# Reading a nanobody interface with a STAS domain

The target is a STAS domain-containing protein from Paenibacillaceae.

Target sequence: MCFEIQESDHQIILILTGFISVNEATSIRQKLFPLLQQRFHSITFQLGNVTEMDSSGLGLMLAVQKIAADYNASITYTNVSEPLKARLHMAGISL

Starting nanobody, numbered sequentially along the chain: EVQLVESGGGLVQAGGSLRLSCAASGFTFSESISDWYRQAPGKQRVVVASIYGNGSTNYSNSVKGRFTISRDNAKNTVYLQMNSLKPEDTAVYYCAALVLPDGYSDAYLYWGQGTQVTVSS

Backbone model:
Amino acid sequence: MCFEIQESDHQIILILTGFISVNEATSIRQKLFPLLQQRFHSITFQLGNVTEMDSSGLGLMLAVQKIAADYNASITYTNVSEPLKARLHMAGISL
Amino acid sequence: EVQLVESGGGLVQAGGSLRLSCAASGFTFSESISDWYRQAPGKQRVVVASIYGNGSTNYSNSVKGRFTISRDNAKNTVYLQMNSLKPEDTAVYYCAALVLPDGYSDAYLYWGQGTQVTVSS
Repeated sequence: MCFEIQESDHQIILILTGFISVNEATSIRQKLFPLLQQRFHSITFQLGNVTEMDSSGLGLMLAVQKIAADYNASITYTNVSEPLKARLHMAGISL
Repeated sequence: EVQLVESGGGLVQAGGSLRLSCAASGFTFSESISDWYRQAPGKQRVVVASIYGNGSTNYSNSVKGRFTISRDNAKNTVYLQMNSLKPEDTAVYYCAALVLPDGYSDAYLYWGQGTQVTVSS
């Protein structure tokens, strides 16, 4: 349903809440990706309030994972539920 | 150049079965994550089944045990076998594929045009 981006000192925190589907992933991408094109050192996904994520959300996370690797930036995932952790693992996202 | 073409939708009585097909071109399903979504009137589009590159599958609770997603790599086609259909399964069903092209930083989710499934009581 909602997301928040906090940026400070080349560190990004993305806080996700609710069901991350097509509309949510599109909105997140529009706001997040310009920040990723700047120099950044880390990005943290706070996922504790995520109830579900479909392939649009997984695609967003995979894209961010690749961008972070290209910039040699760290990526962290926090508060991931066990069902979501399993889905992320199936999608090839290392936690 | 990536295309997904759904087929197999239609009108069916409750308790019946349908098999949806999603043929892909411009990429191979064996290297992607593929999904079936559905969108009922006035509702958000939601995922009902997924198949991953390693062959693992996931289902929503509302369809688990009744729907089966599968992949035929030789035909580059993903299927959704829908059994024991209920009126609440009435929706437009969409095929989607998450494609990661070589050497580039973005992942893209591609969509088919949708196929209508209507389940009458």

All structures and binding changes here come from computational predictions for each variant, rather than from measurement.

## Trial 1: N58Y, Y104D

With N58Y in CDR2 and Y104D in CDR3, predicted affinity rises greatly over the starting nanobody. The start cannot be placed reliably on the target, whereas this variant can. Neither new side chain makes a consistent contact, so the contacts do not explain the gain. The variant becomes the parent sequence.

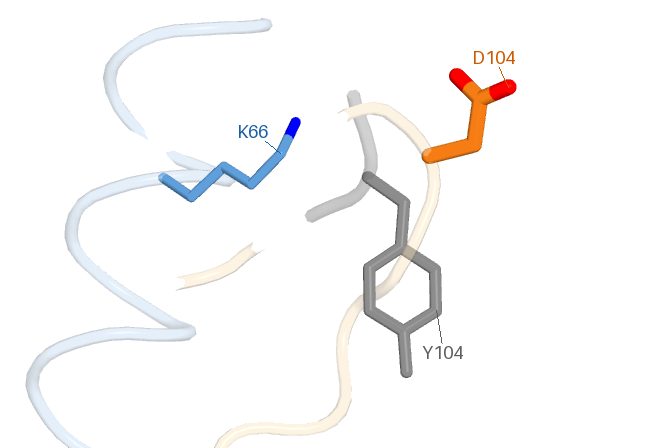
Y104D near target Lys66, with the old side chain gray, the new one orange and the target blue. In every panel, a dashed line is a polar contact in that particular model; the text follows the consensus of the predictions, so the two can differ.

## Trial 2: I33S, S105W, Y108V

With I33S, S105W and Y108V installed, the nanobody is expected to be a far poorer binder. In the parent sequence, Ile33 of CDR1 rests on target Ala91, Ser105 grazes target Lys66, and Tyr108 covers target Gly59, Leu62 and Ala63. The variant has no dependable pose. Lost packing or the added tryptophan bulk could be responsible, and none of the mutations is kept.

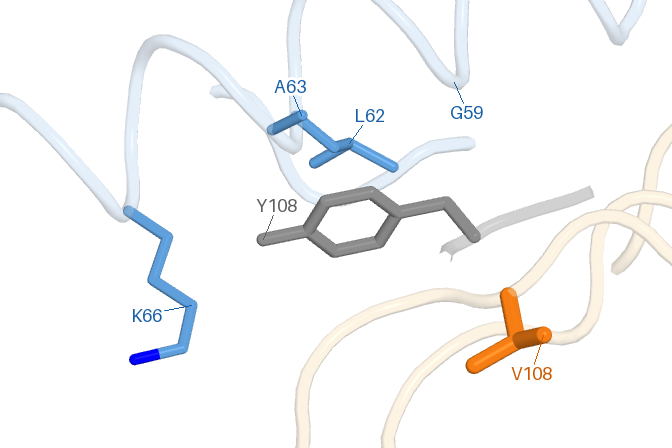
Y108V beside target Gly59, Leu62, Ala63 and Lys66.

## Trial 3: L98Q

For the binder carrying L98Q, modelled association is disfavored relative to the parent sequence. Leu98 in CDR3 sits against the target's helical residues Ser55, Leu58 and Leu62. Glutamine instead hydrogen-bonds to Ser55, including its backbone, and the pose shifts. Binder Tyr37 and Tyr52 lose their hydrogen bonds to target Asp54 and Arg87, respectively. The new polar contacts apparently cannot replace the nonpolar fit, and leucine stays.

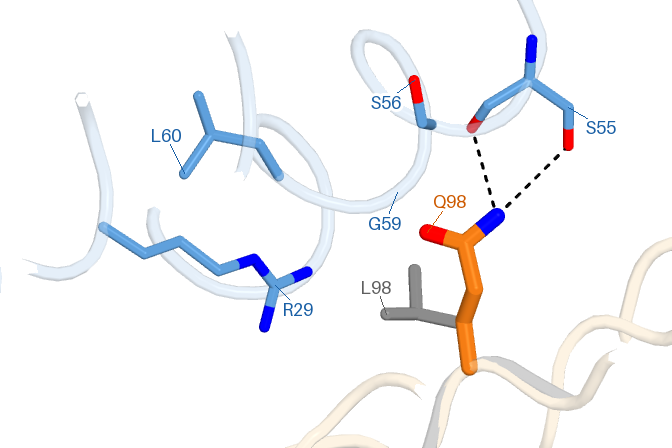
L98Q near target Ser55, Ser56 and Gly59, with the old binder laid onto the new pose.

## Trial 4: D35T, Y58E, L109N

The predicted effect of D35T, Y58E and L109N is strongly unfavorable for binding. Binder Asp35 had hydrogen-bonded to target Ser55, and binder Leu109 had lain against target Ser55 and Ser56, while Tyr58 had no regular partner. No reliable pose remains, perhaps because two contacts with Ser55 are disturbed at once. The parent sequence stands.

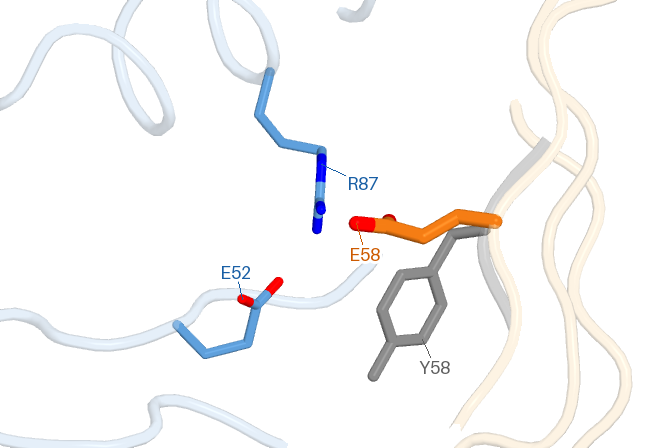
Y58E near target Glu52 and Arg87, with the variant laid onto the earlier pose.

## Trial 5: Y52W, N54W, L109D

Computed against the parent sequence, Y52W, N54W and L109D are sharply negative for binding and are dropped. In CDR2, Tyr52 had hydrogen-bonded to target Arg87 and leaned on Arg87 and Met90, with binder Asn54 just reaching Met90. The variant cannot be placed with confidence. Two tryptophans may crowd this helix, or a charge may be unwelcome where binder Leu109 sat.

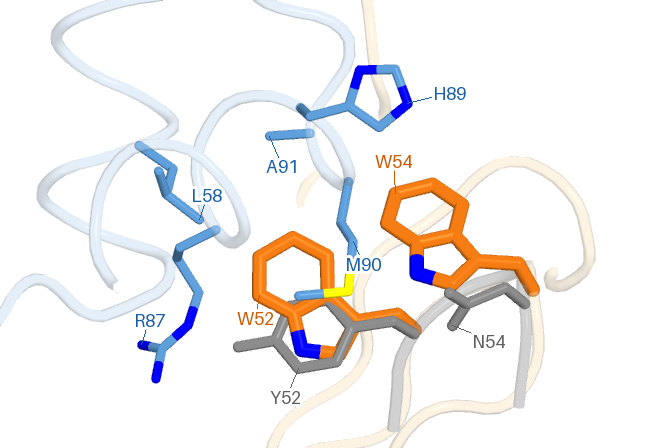
Y52W and N54W near target Arg87, Met90 and Ala91, with the variant laid onto the earlier pose.

## Trial 6: Y52F

Y52F alone lowers predicted affinity relative to the parent sequence. Phenylalanine keeps the ring against target Arg87 and Met90 but lacks the hydroxyl, and the hydrogen bond to Arg87 disappears. Binder Leu98 and Tyr108 also lose touch with target Leu62. The hydroxyl seems to help seat the whole nanobody, and tyrosine is retained.

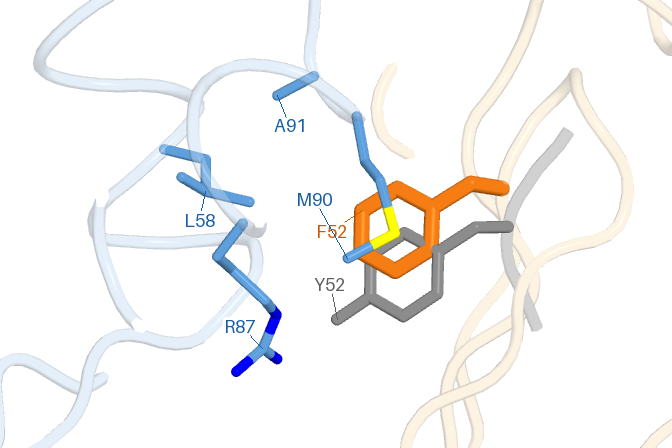
Y52F among target Leu58, Arg87, Met90 and Ala91.

## Trial 7: Y52Q, P101W, G103E

Once Y52Q, P101W and G103E are introduced, the binder is predicted to be much inferior. Besides removing the Tyr52 ring, they replace CDR3's Gly103, whose backbone had hydrogen-bonded to target Lys66, and Pro101, which had no lasting contact. Changing glycine and proline could reshape the loop, but without a trustworthy pose the causes remain unclear. All three are discarded.

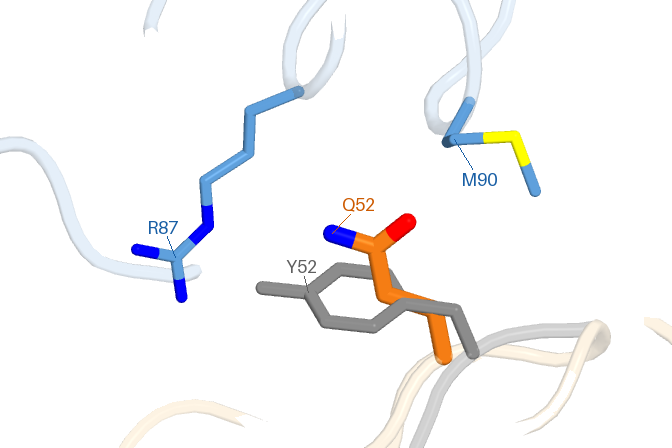
Y52Q beside target Arg87 and Met90.

## Trial 8: I33V

With the binder carrying I33V, predicted association is favored over the parent sequence. Valine, one carbon smaller and still branched and nonpolar, preserves the contact with target Ala91. Binder Tyr52 now reaches Ala91 too, suggesting that the trim lets its ring settle closer. I33V joins the parent sequence.

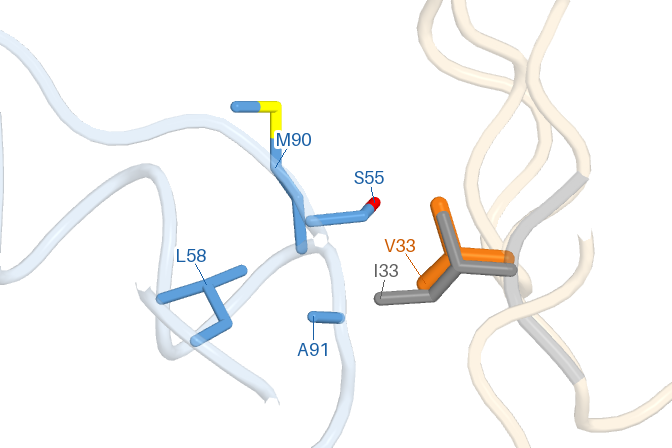
I33V among target Ser55, Leu58, Met90 and Ala91.

## Trial 9: Y52A, Y58N, Y108N

Together, Y52A, Y58N and Y108N are highly unfavorable for modelled binding. Ala52 retains only target Met90. Binder Tyr58, which by now hydrogen-bonds to target Glu52, gives way to an asparagine that merely brushes target Arg87. Asn108 meets target Gly59 where tyrosine had spanned Leu62, Ala63 and Lys66. Losing so much aromatic surface is the likely cost, and the parent sequence is unchanged.

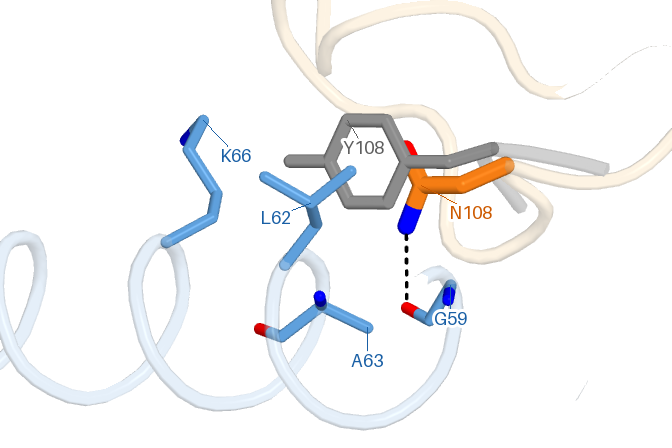
Y108N beside target Gly59, Leu62, Ala63 and Lys66.

## Trial 10: V33T, Y52L

Compared with the parent sequence, V33T with Y52L is computed to be strongly negative for binding. Both original residues touch target Ala91, and the variant finds no convincing pose. Threonine brings polarity to a nonpolar contact, while leucine cannot hydrogen-bond to target Arg87. Either could matter, and neither is kept.

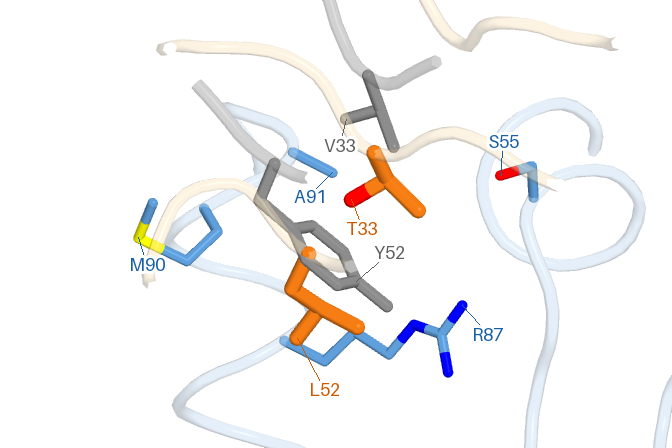
Y52L and V33T near target Ser55, Arg87, Met90 and Ala91.

## Trial 11: Y58T, P101G, D104Q

Y58T, P101G and D104Q raise predicted affinity above that of the parent sequence. Binder position 58 gives up its hydrogen bond to target Glu52 and only skims Arg87 and Met90. Pro101 had come to rest on target Leu62, and Asp104 had grazed target Lys66, but neither replacement holds a contact. These losses do not explain the improvement, and no single mutation can be credited. All three enter the parent sequence.

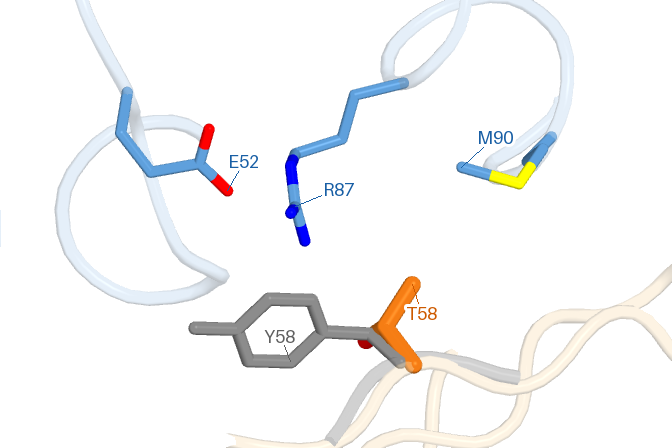
Y58T near target Glu52, Arg87 and Met90.

## Trial 12: Y52M, N54F, Y108I

With Y52M, N54F and Y108I in place, the nanobody is expected to bind far less well. It adopts a different pose. Binder residues 52 and 54 leave the target's Met90 patch, Met52 for Phe33, Leu36, Gln37 and Ile67, and Phe54 for Gln37 and Tyr71. Ile108 scarcely reaches target Gln30. These greasier side chains apparently fail to hold the original orientation, and the variant is set aside.

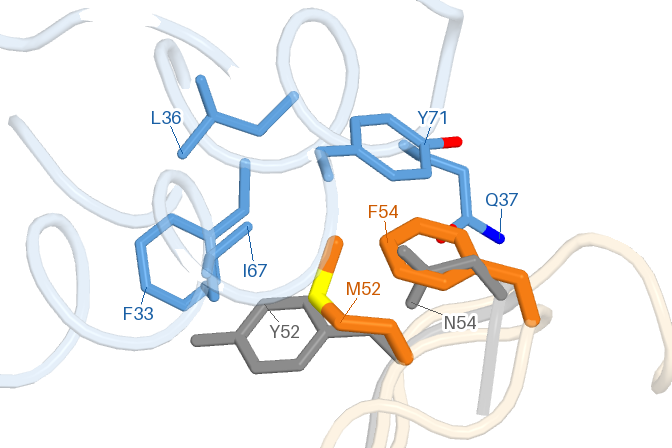
Y52M and N54F near target Phe33, Leu36, Gln37, Ile67 and Tyr71, with the old binder laid onto the new pose.

## Trial 13: Y52F, Y108P

For Y52F with Y108P, computed association is heavily disfavored. Phe52 keeps its packing but loses the hydrogen bond to target Arg87, and Pro108 abandons target Leu62, Ala63 and Lys66. New backbone hydrogen bonds from binder Asp106 and Ala107 to target Arg29 do not compensate. Y52F alone cost less, albeit in an earlier parent sequence, so proline probably adds to the damage. Both tyrosines stay.

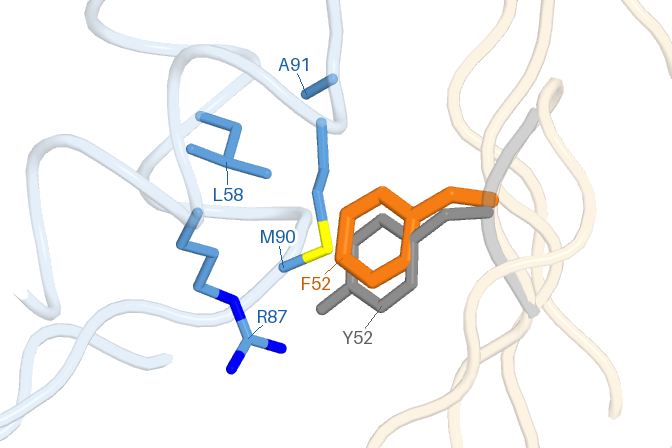
Y52F beside target Leu58, Arg87, Met90 and Ala91.

## Trial 14: Y52F, L109T

Pairing Y52F with L109T has a very unfavorable predicted effect on binding. The hydroxyl that bonded to target Arg87 is gone, and a shorter, polar residue replaces the leucine on target Ser55 and Ser56. Weakening both patches may be why no reliable pose emerges. The pair is not kept.

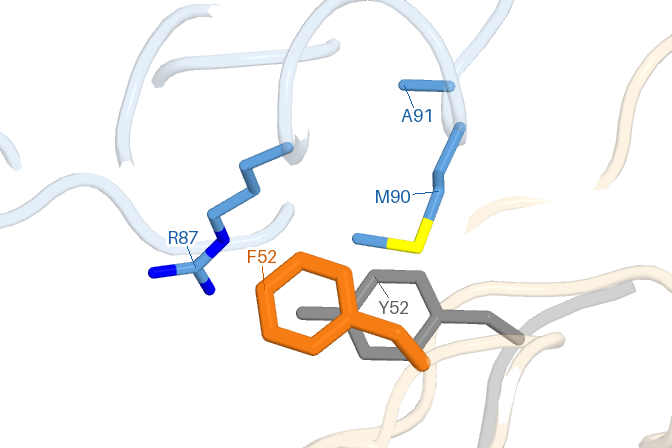
Y52F near target Arg87, Met90 and Ala91.

## Trial 15: Y52N

Against the parent sequence, the computed outcome of Y52N is severely negative for binding. Asparagine touches only target Met90, losing Arg87 and Ala91. Binder Val33 also leaves Ala91, and binder Asn54 and Ser56 leave Met90. A short polar group seems unable to stand in for a ring that supports its neighbors, so Tyr52 remains.

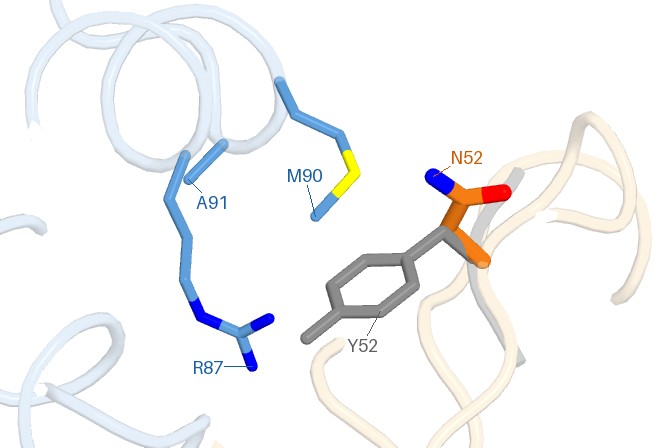
Y52N near target Arg87, Met90 and Ala91.

## Trial 16: L98N, Y108V, L109H

With L98N, Y108V and L109H, predicted affinity falls far below that of the parent sequence. The three original CDR3 side chains line the target's helical surface from Ser55 to Lys66. Smaller or more polar replacements plausibly undo that packing, and the variant has no credible pose. It is not carried forward.

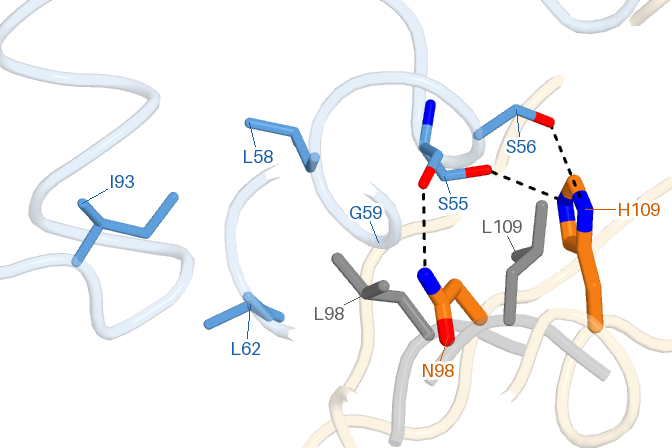
L98N and L109H near target Ser55, Ser56, Leu58, Leu62 and Ile93.

## What this target wants from a binder

The best design carries I33V, N58T, P101G and Y104Q relative to the start. It has a confidently modelled interface and is predicted to bind far better.

Final sequence: EVQLVESGGGLVQAGGSLRLSCAASGFTFSESVSDWYRQAPGKQRVVVASIYGNGSTTYSNSVKGRFTISRDNAKNTVYLQMNSLKPEDTAVYYCAALVLGDGQSDAYLYWGQGTQVTVSS

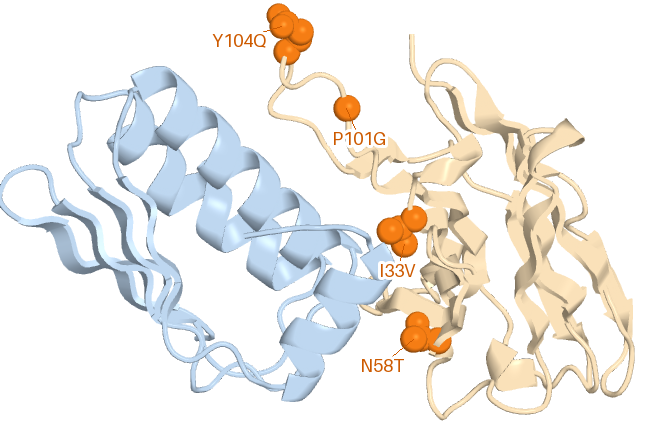
The whole final complex, with the target pale blue, the binder pale orange and side chains that differ from the start as orange spheres.

The predictions favor tyrosine at binder position 52, with its ring on target Arg87, Met90 and Ala91 and a hydrogen bond to Arg87. Beside it, valine suits position 33 better than isoleucine. In CDR3 they favor nonpolar Leu98 against target Ser55, Leu58 and Leu62. They also appear to favor aromatic Tyr108 across target Leu62, Ala63 and Lys66, and Leu109 on target Ser55 and Ser56, although these two were changed only in combinations.

Hydrogen bonds from binder Asp35, Tyr37 and Gln44 to target Ser55, Asp54 and Asn23, respectively, add polar support. Binder positions 58, 101 and 104 accept change and make little direct contact in the final model. The predictions argue against replacing Tyr52, making the CDR3 leucines at 98 and 109 polar, or shrinking Tyr108, even when new hydrogen bonds appear in exchange.